Scientist: A tyrosine sits on a helix at this site on the phosphomevalonate dehydratase small subunit, facing a nanobody.

The target sequence is: MQGRGISRGRGTGELLVSPEPISFLSGVDPETGVVVEHDHPLEGQSVTGKVLVFPYGKGSTVGSYVIYALKQNGVAPAAIINQEAEPIIAVGAIIAGIPMVDRLPPEFYKLSPGRKVTVNGDTGEVCLDGETG

The starting nanobody is: QVQLVESGGGLVQAGGSLRLSCGASGTSFRILAMGWYRQASGKQRELVASIDDDGGTKYADSVKGRFTISRDNAKNTVYLQMNSLKPEDTAVYYCKAFIRVDGRFRDYWGQGTQVTVSS

Backbone model:
Amino acid sequence: MQGRGISRGRGTGELLVSPEPISFLSGVDPETGVVVEHDHPLEGQSVTGKVLVFPYGKGSTVGSYVIYALKQNGVAPAAIINQEAEPIIAVGAIIAGIPMVDRLPPEFYKLSPGRKVTVNGDTGEVCLDGETG
Amino acid sequence: QVQLVESGGGLVQAGGSLRLSCGASGTSFRILAMGWYRQASGKQRELVASIDDDGGTKYADSVKGRFTISRDNAKNTVYLQMNSLKPEDTAVYYCKAFIRVDGRFRDYWGQGTQVTVSS
């Protein structure tokens, strides 16, 4: 499936999908990668090694540095997919070297969580790798 | 390398006010954001208010219009002015700061200060 490349690199992982935006500054623990925002759909789940899918980022511009800290701590997602990228998330992905794509076809966002995909941030392509095994 | 110390907690009657302070001390650090969290007995710790280095603020819905976060960058200090206090505001209040030190970005937490609001 073809989208728009936002941050270069290649990442593979299982889809972790949020229907709601993510606030990184107060919503994700930079040392563990766990979503800690109260009542968030992903609360208690780790982003580590996942292809993290959410509509857009929210909250403080400091969130870019939280994304960088996730990478420094070895708990960053393997890739980020948004519906529409915005500066906080895009800058965070770029400075951390996390592959990022947005504007995928609508059928991509209908995929079940846990499907394994490969994200190419250089080309904007996202490939389904089929069942894990 | 960095220590956060809260002060200003105590016992107050409903409808009263308190002002919390949290000072950061240590060597060679830069504060990117500061905030207040609270934990009532038997509940999860929750965000109350935060302020970033651009002056952007965020508040929990339960405290909007009653609490105000502010900071003094020269003193590395954040304040929480709590007005129109309710018994439901009773909790341990913790200061948190997201800090760059030695090229690393980390959260630091204070030890907490008790706020008790009597009816």

How do they meet?

Colleague: Every structure and outcome here is computed, with nothing measured. Numbering runs sequentially along each chain, without an antibody scheme. That tyrosine, Tyr65, meets the binder's Leu32 in CDR1 and Phe98 and Phe105 in CDR3. Nearby target loops meet Ala33 in CDR1, Asp52 in CDR2 and Asp107 in CDR3.

Scientist: The first step is G56V with R104I. The binder's Gly56, in CDR2, has no stable contact, and Arg104, in CDR3, grazes the target's Gln72 and Asn73. What happens?

Colleague: The pair badly underperforms the start in silico. The model cannot place it reliably, and the weak original contacts don't explain why.

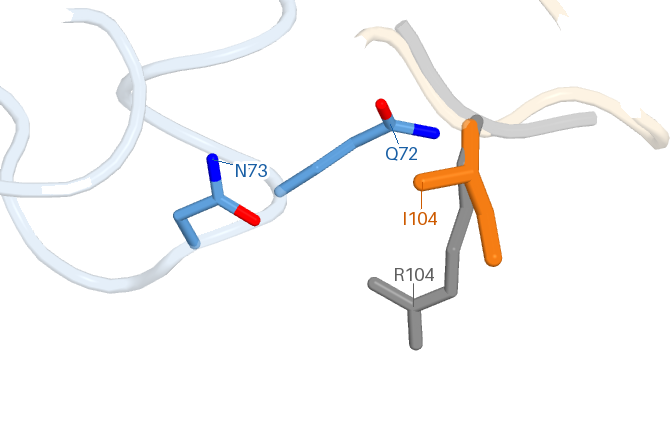
R104I near the target's Gln72 and Asn73, with the old side chain gray, the new one orange and target residues blue. Here and below, any dashes link polar atoms that lie close in one sampled model; some don't hold up in repeat predictions, and the text doesn't count them.

Scientist: What about L32F and D52N? Leu32 rests against the target's Val62 and Tyr65, and Asp52 hydrogen-bonds to its Ser60.

Colleague: That comes out far behind in the prediction, with no dependable binding mode. Asparagine keeps aspartate's shape but loses its charge, which may weaken the bond to serine, though either substitution could be responsible.

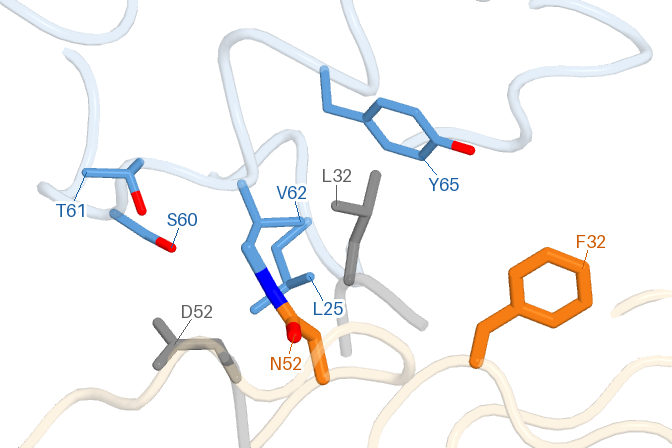
D52N and L32F beside the target's Ser60, Val62 and Tyr65.

Scientist: Next are K58E, D102R and R104I. Lys58, in CDR2, brushes the target's Ser23, Asp102, in CDR3, has no lasting partner, and Arg104 skims Gln72 and Asn73.

Colleague: This outperforms the start in silico, so all three carry forward as the running best. Glu58 hydrogen-bonds to the target's Ser26, while Arg102 has no regular contact and Ile104 only grazes Gln72. A carboxylate accepting a bond from serine is a plausible cause, but it isn't isolated.

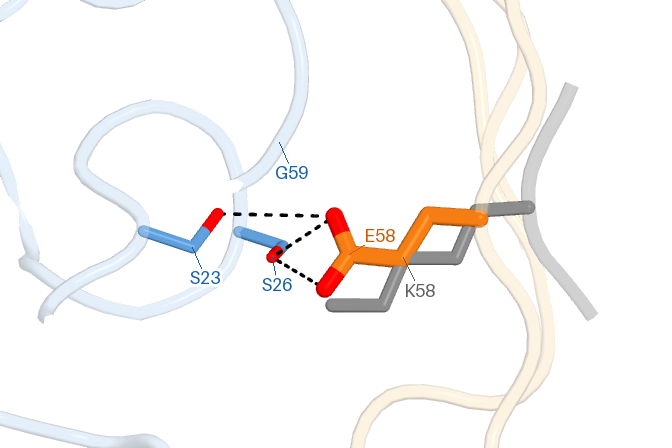
K58E with the target's Ser23, Ser26 and Gly59.

Scientist: And L32R, A33Y and F98I? Leu32 lies on Val62 and Tyr65, Ala33 on the target's Leu25, and Phe98 on all three plus Val66 and Ala69.

Colleague: They are expected to reduce affinity sharply, and no credible complex emerges. Adding charge, enlarging alanine and removing a ring probably disrupts this largely nonpolar patch.

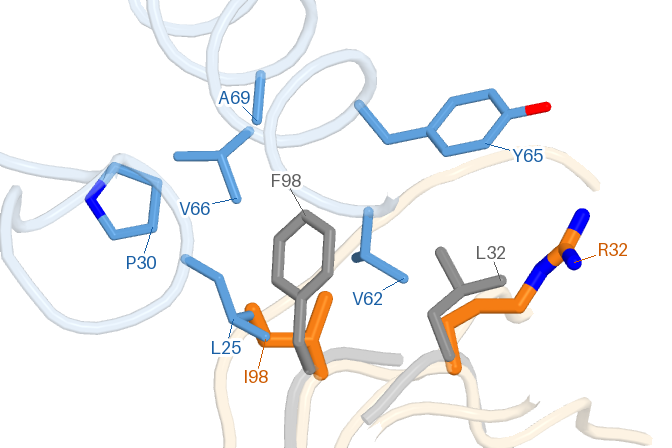
F98I and L32R among the target's Leu25, Val62, Tyr65 and Val66.

Scientist: Consider A33W, D54Y and E58T. Ala33 touches Leu25, Asp54 in CDR2 just reaches the target's Thr61, and Glu58 bonds to Ser26.

Colleague: The variant is predicted to bind much worse, and its placement is uncertain. Tryptophan may not fit alanine's space, and threonine may be too short to reach Ser26.

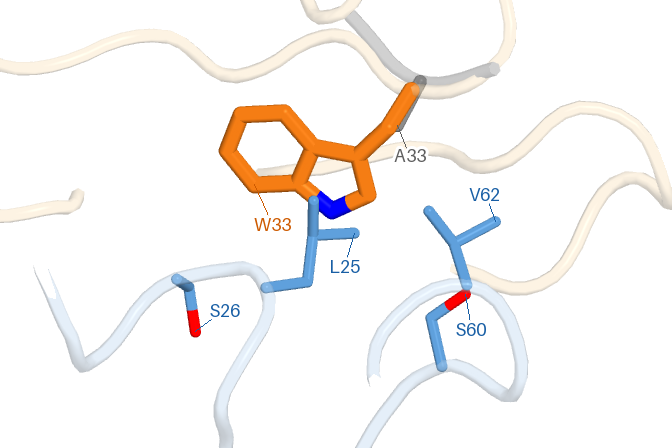
A33W near the target's Leu25, Ser26, Ser60 and Val62.

Scientist: How do G56Y and D107N fare? Gly56 has no steady partner. Asp107 rests on the target's Pro30, close to its Asp29.

Colleague: They come out ahead in the prediction and join the running best. Tyr56 lies against the target's Gly59 and Ser60, and Asn107 keeps Pro30 without placing one negative charge beside another. Added contact, relieved repulsion or both could account for the gain. In this design, Glu58 only skims the target.

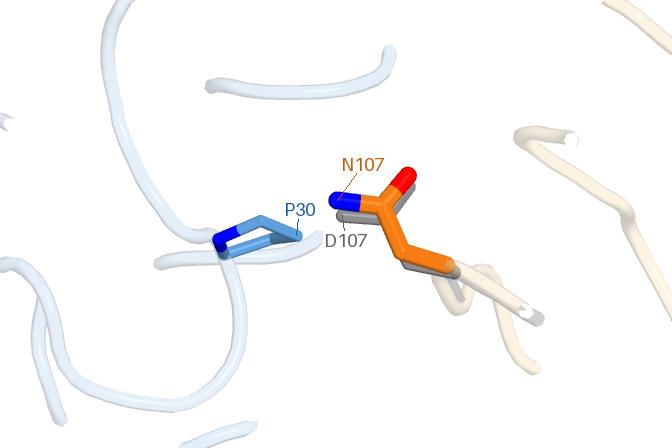
D107N beside the target's Pro30.

Scientist: Then come L32I, D52H and R106W. Leu32 meets Val62 and Tyr65, Asp52 bonds to Ser60 and touches Val62, and Arg106, in CDR3, forms a salt bridge with the target's Glu31.

Colleague: In silico, this underperforms the running best by a wide margin, with no trustworthy structure. Tryptophan cannot form that salt bridge, and histidine may fit poorly beside Ser60, but their effects can't be separated.

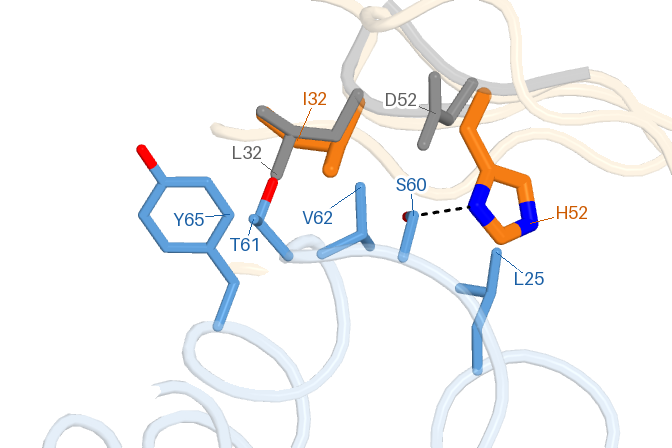
D52H and L32I with the target's Ser60, Val62 and Tyr65.

Scientist: What of D53Q, D54Y and R106K? The two CDR2 aspartates graze Val62 and Thr61 respectively, and Arg106 pairs with Glu31.

Colleague: Predicted binding is about level, so the running best stays. Gln53 and Tyr54 remain marginal, and Lys106 hardly reaches Glu31. The close salt bridge seems dispensable here, perhaps because the positive charge remains.

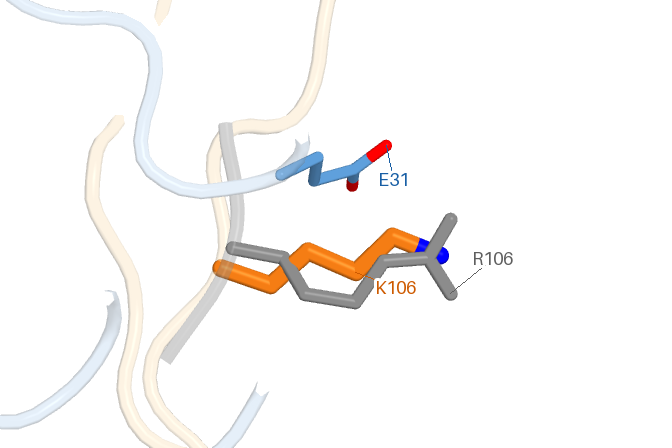
R106K near the target's Glu31.

Scientist: Suppose the substitutions are L32Y and I104R. Leu32 sits on Val62 and Tyr65, while Ile104 brushes Gln72.

Colleague: The prediction hardly moves, and neither is kept. Tyr32 holds both of leucine's partners, and Arg104 skims Asn73. Position 32 can apparently accommodate a ring, so bulk alone is a poor explanation for the earlier L32F result.

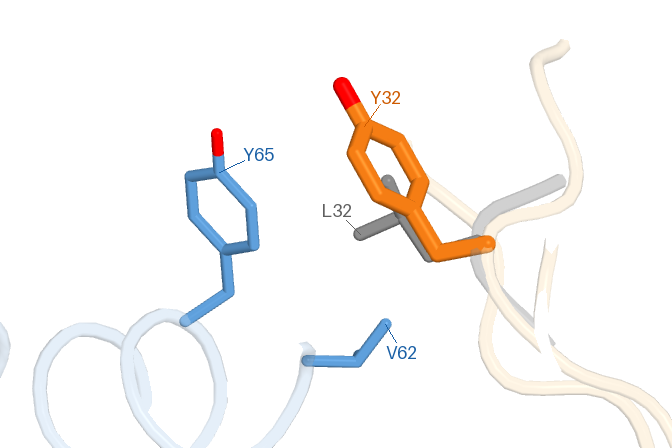
L32Y against the target's Val62 and Tyr65.

Scientist: The next step is D52Y, E58D and G103N. Asp52 bonds to Ser60, Glu58 skims Ser23, Ser26 and Gly59, and Gly103, in CDR3, grazes Gln72.

Colleague: A large reduction in affinity is expected. Tyr52 contacts Leu25, Ser60 and Val62 but loses the hydrogen bond. Asp58 brushes Ser26, and Asn103 gains a backbone hydrogen bond with Gln72. Extra packing may be a poor trade for aspartate's polar fit.

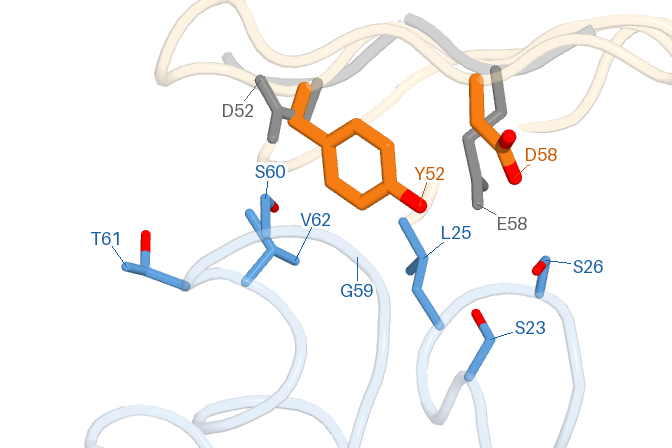
D52Y and E58D near the target's Leu25, Ser26, Ser60 and Val62.

Scientist: And G103W with F105P? Gly103 lightly meets Gln72, and Phe105 lies against the target's Tyr65 and Tyr68.

Colleague: Those come out behind in the prediction. Trp103 grazes Tyr68, Pro105 touches Ala69 instead of the tyrosines, and Ile104 settles against Ala69 and Gln72. The new contacts probably cannot replace the ring-to-ring packing.

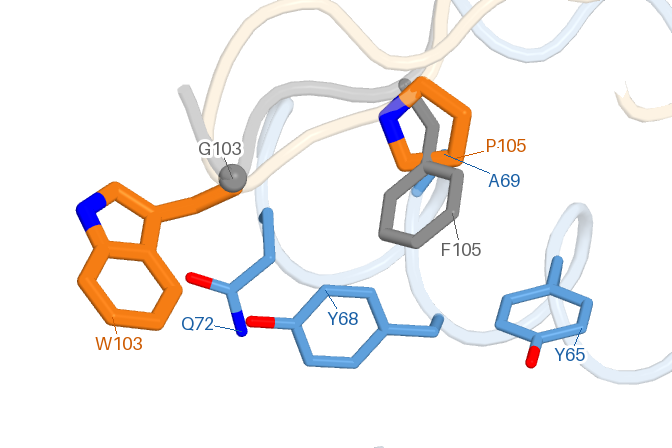
F105P and G103W by the target's Tyr65, Tyr68, Ala69 and Gln72.

Scientist: Take L32F, D54Y and F105H. Leu32 contacts Val62 and Tyr65, Asp54 brushes Thr61, and Phe105 meets both tyrosines.

Colleague: Together they are predicted to bind far worse, and the model finds no convincing arrangement. D54Y was tolerated in another combination, so suspicion leans toward Phe32 or the smaller, more polar ring of His105.

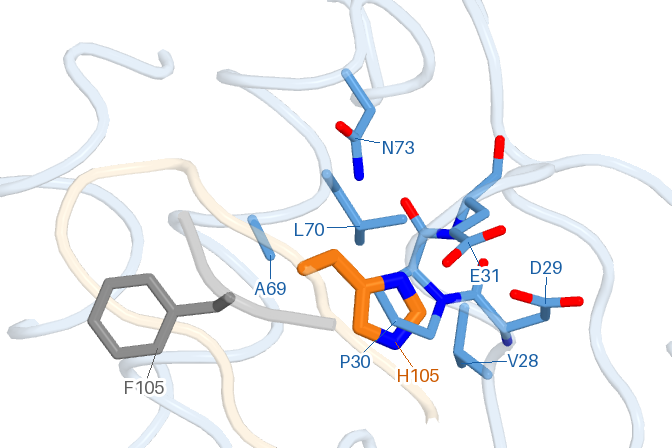
F105H with the target's Asp29, Pro30, Glu31 and Ala69.

Scientist: What follows from Y56F, E58R and F98Y? Tyr56 lies on Gly59 and Ser60, Glu58 skims Ser23, Ser26 and Gly59, and Phe98 meets Leu25, Val62, Tyr65 and Val66.

Colleague: The set heavily underperforms in silico and cannot be positioned with confidence. A hydroxyl at 98 may be costly among nonpolar neighbors, although the lost hydroxyl at 56 and reversed charge at 58 could also matter.

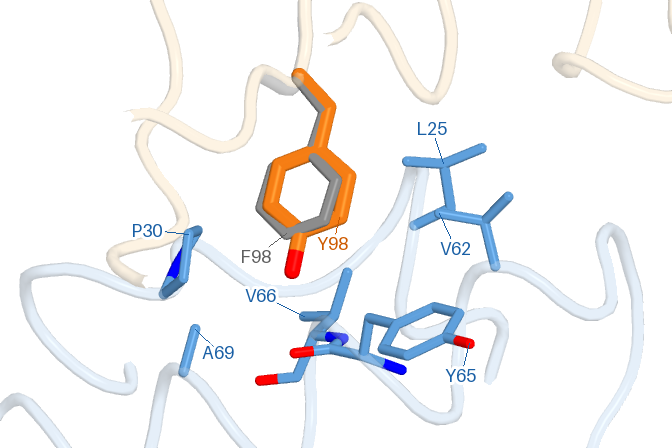
F98Y among the target's Leu25, Val62, Tyr65 and Val66.

Scientist: How about E58N, G103Q and F105W? Glu58 has those same light contacts, Gly103 brushes Gln72, and Phe105 rests on Tyr65 and Tyr68.

Colleague: The prediction puts this far behind. Asn58 has no persistent contact, yet Gln103 gains a backbone hydrogen bond with Gln72 and Trp105 keeps both tyrosines. The contacts don't explain so large a drop.

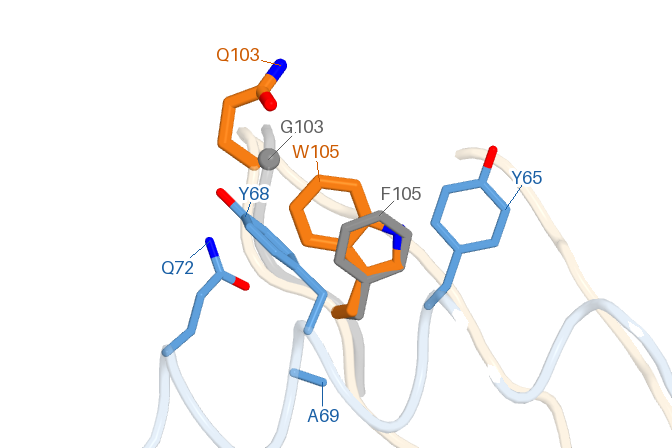
F105W and G103Q beside the target's Tyr65, Tyr68 and Gln72.

Scientist: Now Y56K, I104R and F105Y. Tyr56 covers Gly59 and Ser60, Ile104 grazes Gln72, and Phe105 contacts the tyrosine pair.

Colleague: Expected affinity is essentially unchanged, as is the running best. Lys56 hydrogen-bonds to Gly59's backbone, Arg104 bonds to Asn73, and Tyr105 keeps both tyrosines. The binder's framework Glu46 also meets the target's His38. A six-membered ring seems to suit 105, and polar contact may stand in for packing at 56.

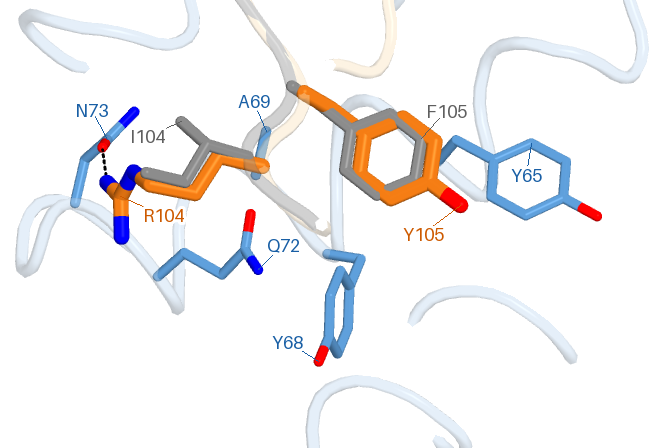
F105Y and I104R near the target's Tyr65, Tyr68, Gln72 and Asn73.

Scientist: What do F105N and N107Y do? Phe105 lies on Tyr65 and Tyr68, and Asn107 on Pro30.

Colleague: They are expected to reduce affinity greatly, leaving the binding mode unresolved. Asparagine probably offers the tyrosines too little surface, and Tyr107 may crowd the proline's loop.

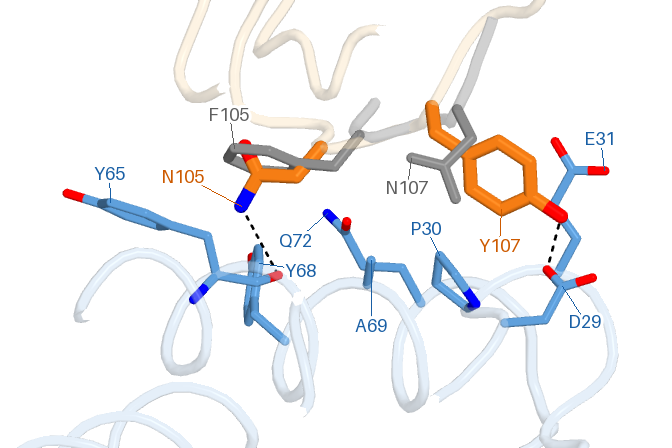
F105N and N107Y with the target's Pro30, Tyr65 and Tyr68.

Scientist: And L32I with R106Y? Leu32 touches Val62 and Tyr65, and Arg106 bridges to Glu31.

Colleague: Much worse binding is predicted. Ile32 keeps Val62 but loses Tyr65, perhaps because it branches nearer the backbone. Tyr106 has no stable partner and, unlike lysine, no positive charge. Either loss could contribute.

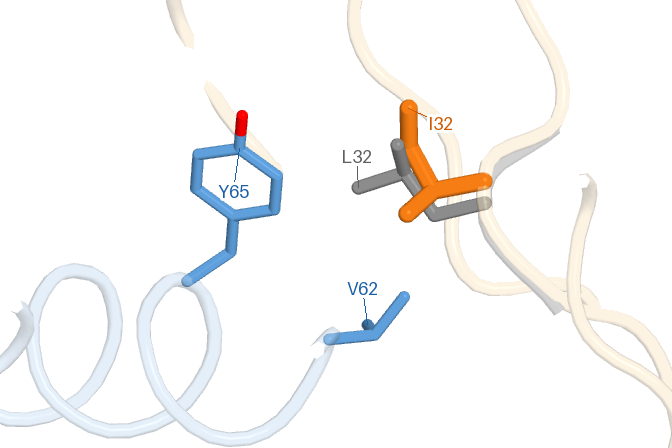
L32I beside the target's Val62 and Tyr65.

Scientist: What about D52R, I104V and F105L? Asp52 bonds to Ser60 and touches Val62, Ile104 skims Gln72, and Phe105 meets both tyrosines.

Colleague: This comes out far behind in the prediction, without a reliable complex. A long positive side chain at 52 and the missing ring at 105 are likelier causes than trimming the peripheral Ile104.

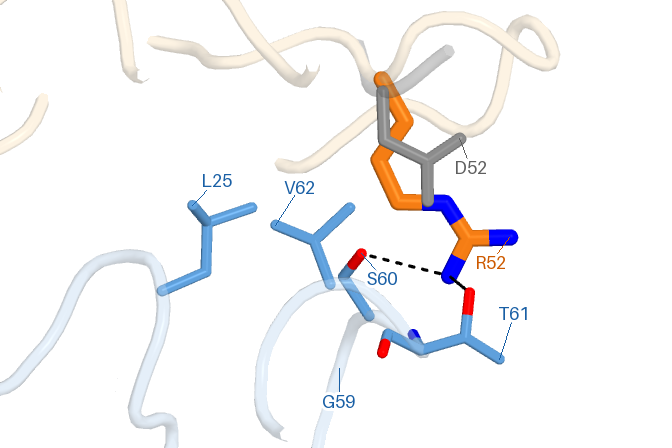
D52R near the target's Leu25, Ser60 and Val62.

Scientist: Which design is best overall?

Colleague: The one carrying G56Y, K58E, D102R, R104I and D107N. It far outperforms the start in silico, with a confidently modelled interface that also includes a hydrogen bond from the binder's Lys96 to the backbone of the target's Leu25.

Its sequence is: QVQLVESGGGLVQAGGSLRLSCGASGTSFRILAMGWYRQASGKQRELVASIDDDGYTEYADSVKGRFTISRDNAKNTVYLQMNSLKPEDTAVYYCKAFIRVRGIFRNYWGQGTQVTVSS

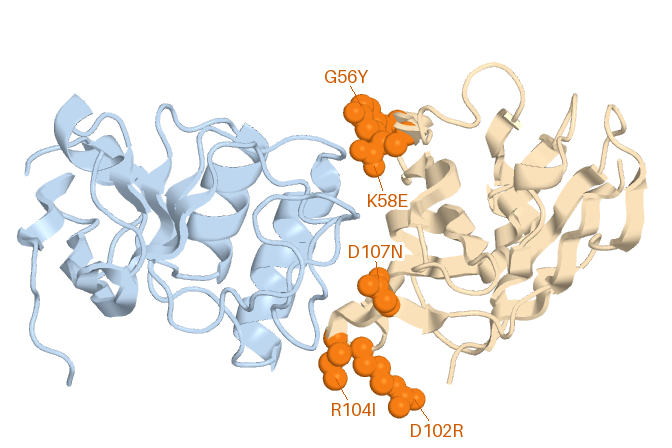
The final complex, with the target pale blue, the binder pale orange and side chains that differ from the start as orange spheres.

Scientist: So what does this target want from a binder?

Colleague: The predictions favor nonpolar packing over its Leu25, Val62, Tyr65, Val66 and Tyr68. On the binder, that means leucine or tyrosine at 32, a small Ala33, Phe98, and phenylalanine or tyrosine at 105. Around that patch, they favor Asp52 bonding to Ser60, tyrosine or lysine at 56 reaching Gly59, a positive side chain at 106 near Glu31, and a neutral Asn107 on Pro30. They also favor Glu58, though its contacts are light, while 53, 54 and 104 look more tolerant.

They disfavor bulk at 33, replacing Asp52, Glu58 or Phe98, aromatics at 106, losing the ring at 105 or making it histidine or tryptophan, and probably a negative charge beside the target's Asp29. Every step combines substitutions, so each preference remains an inference.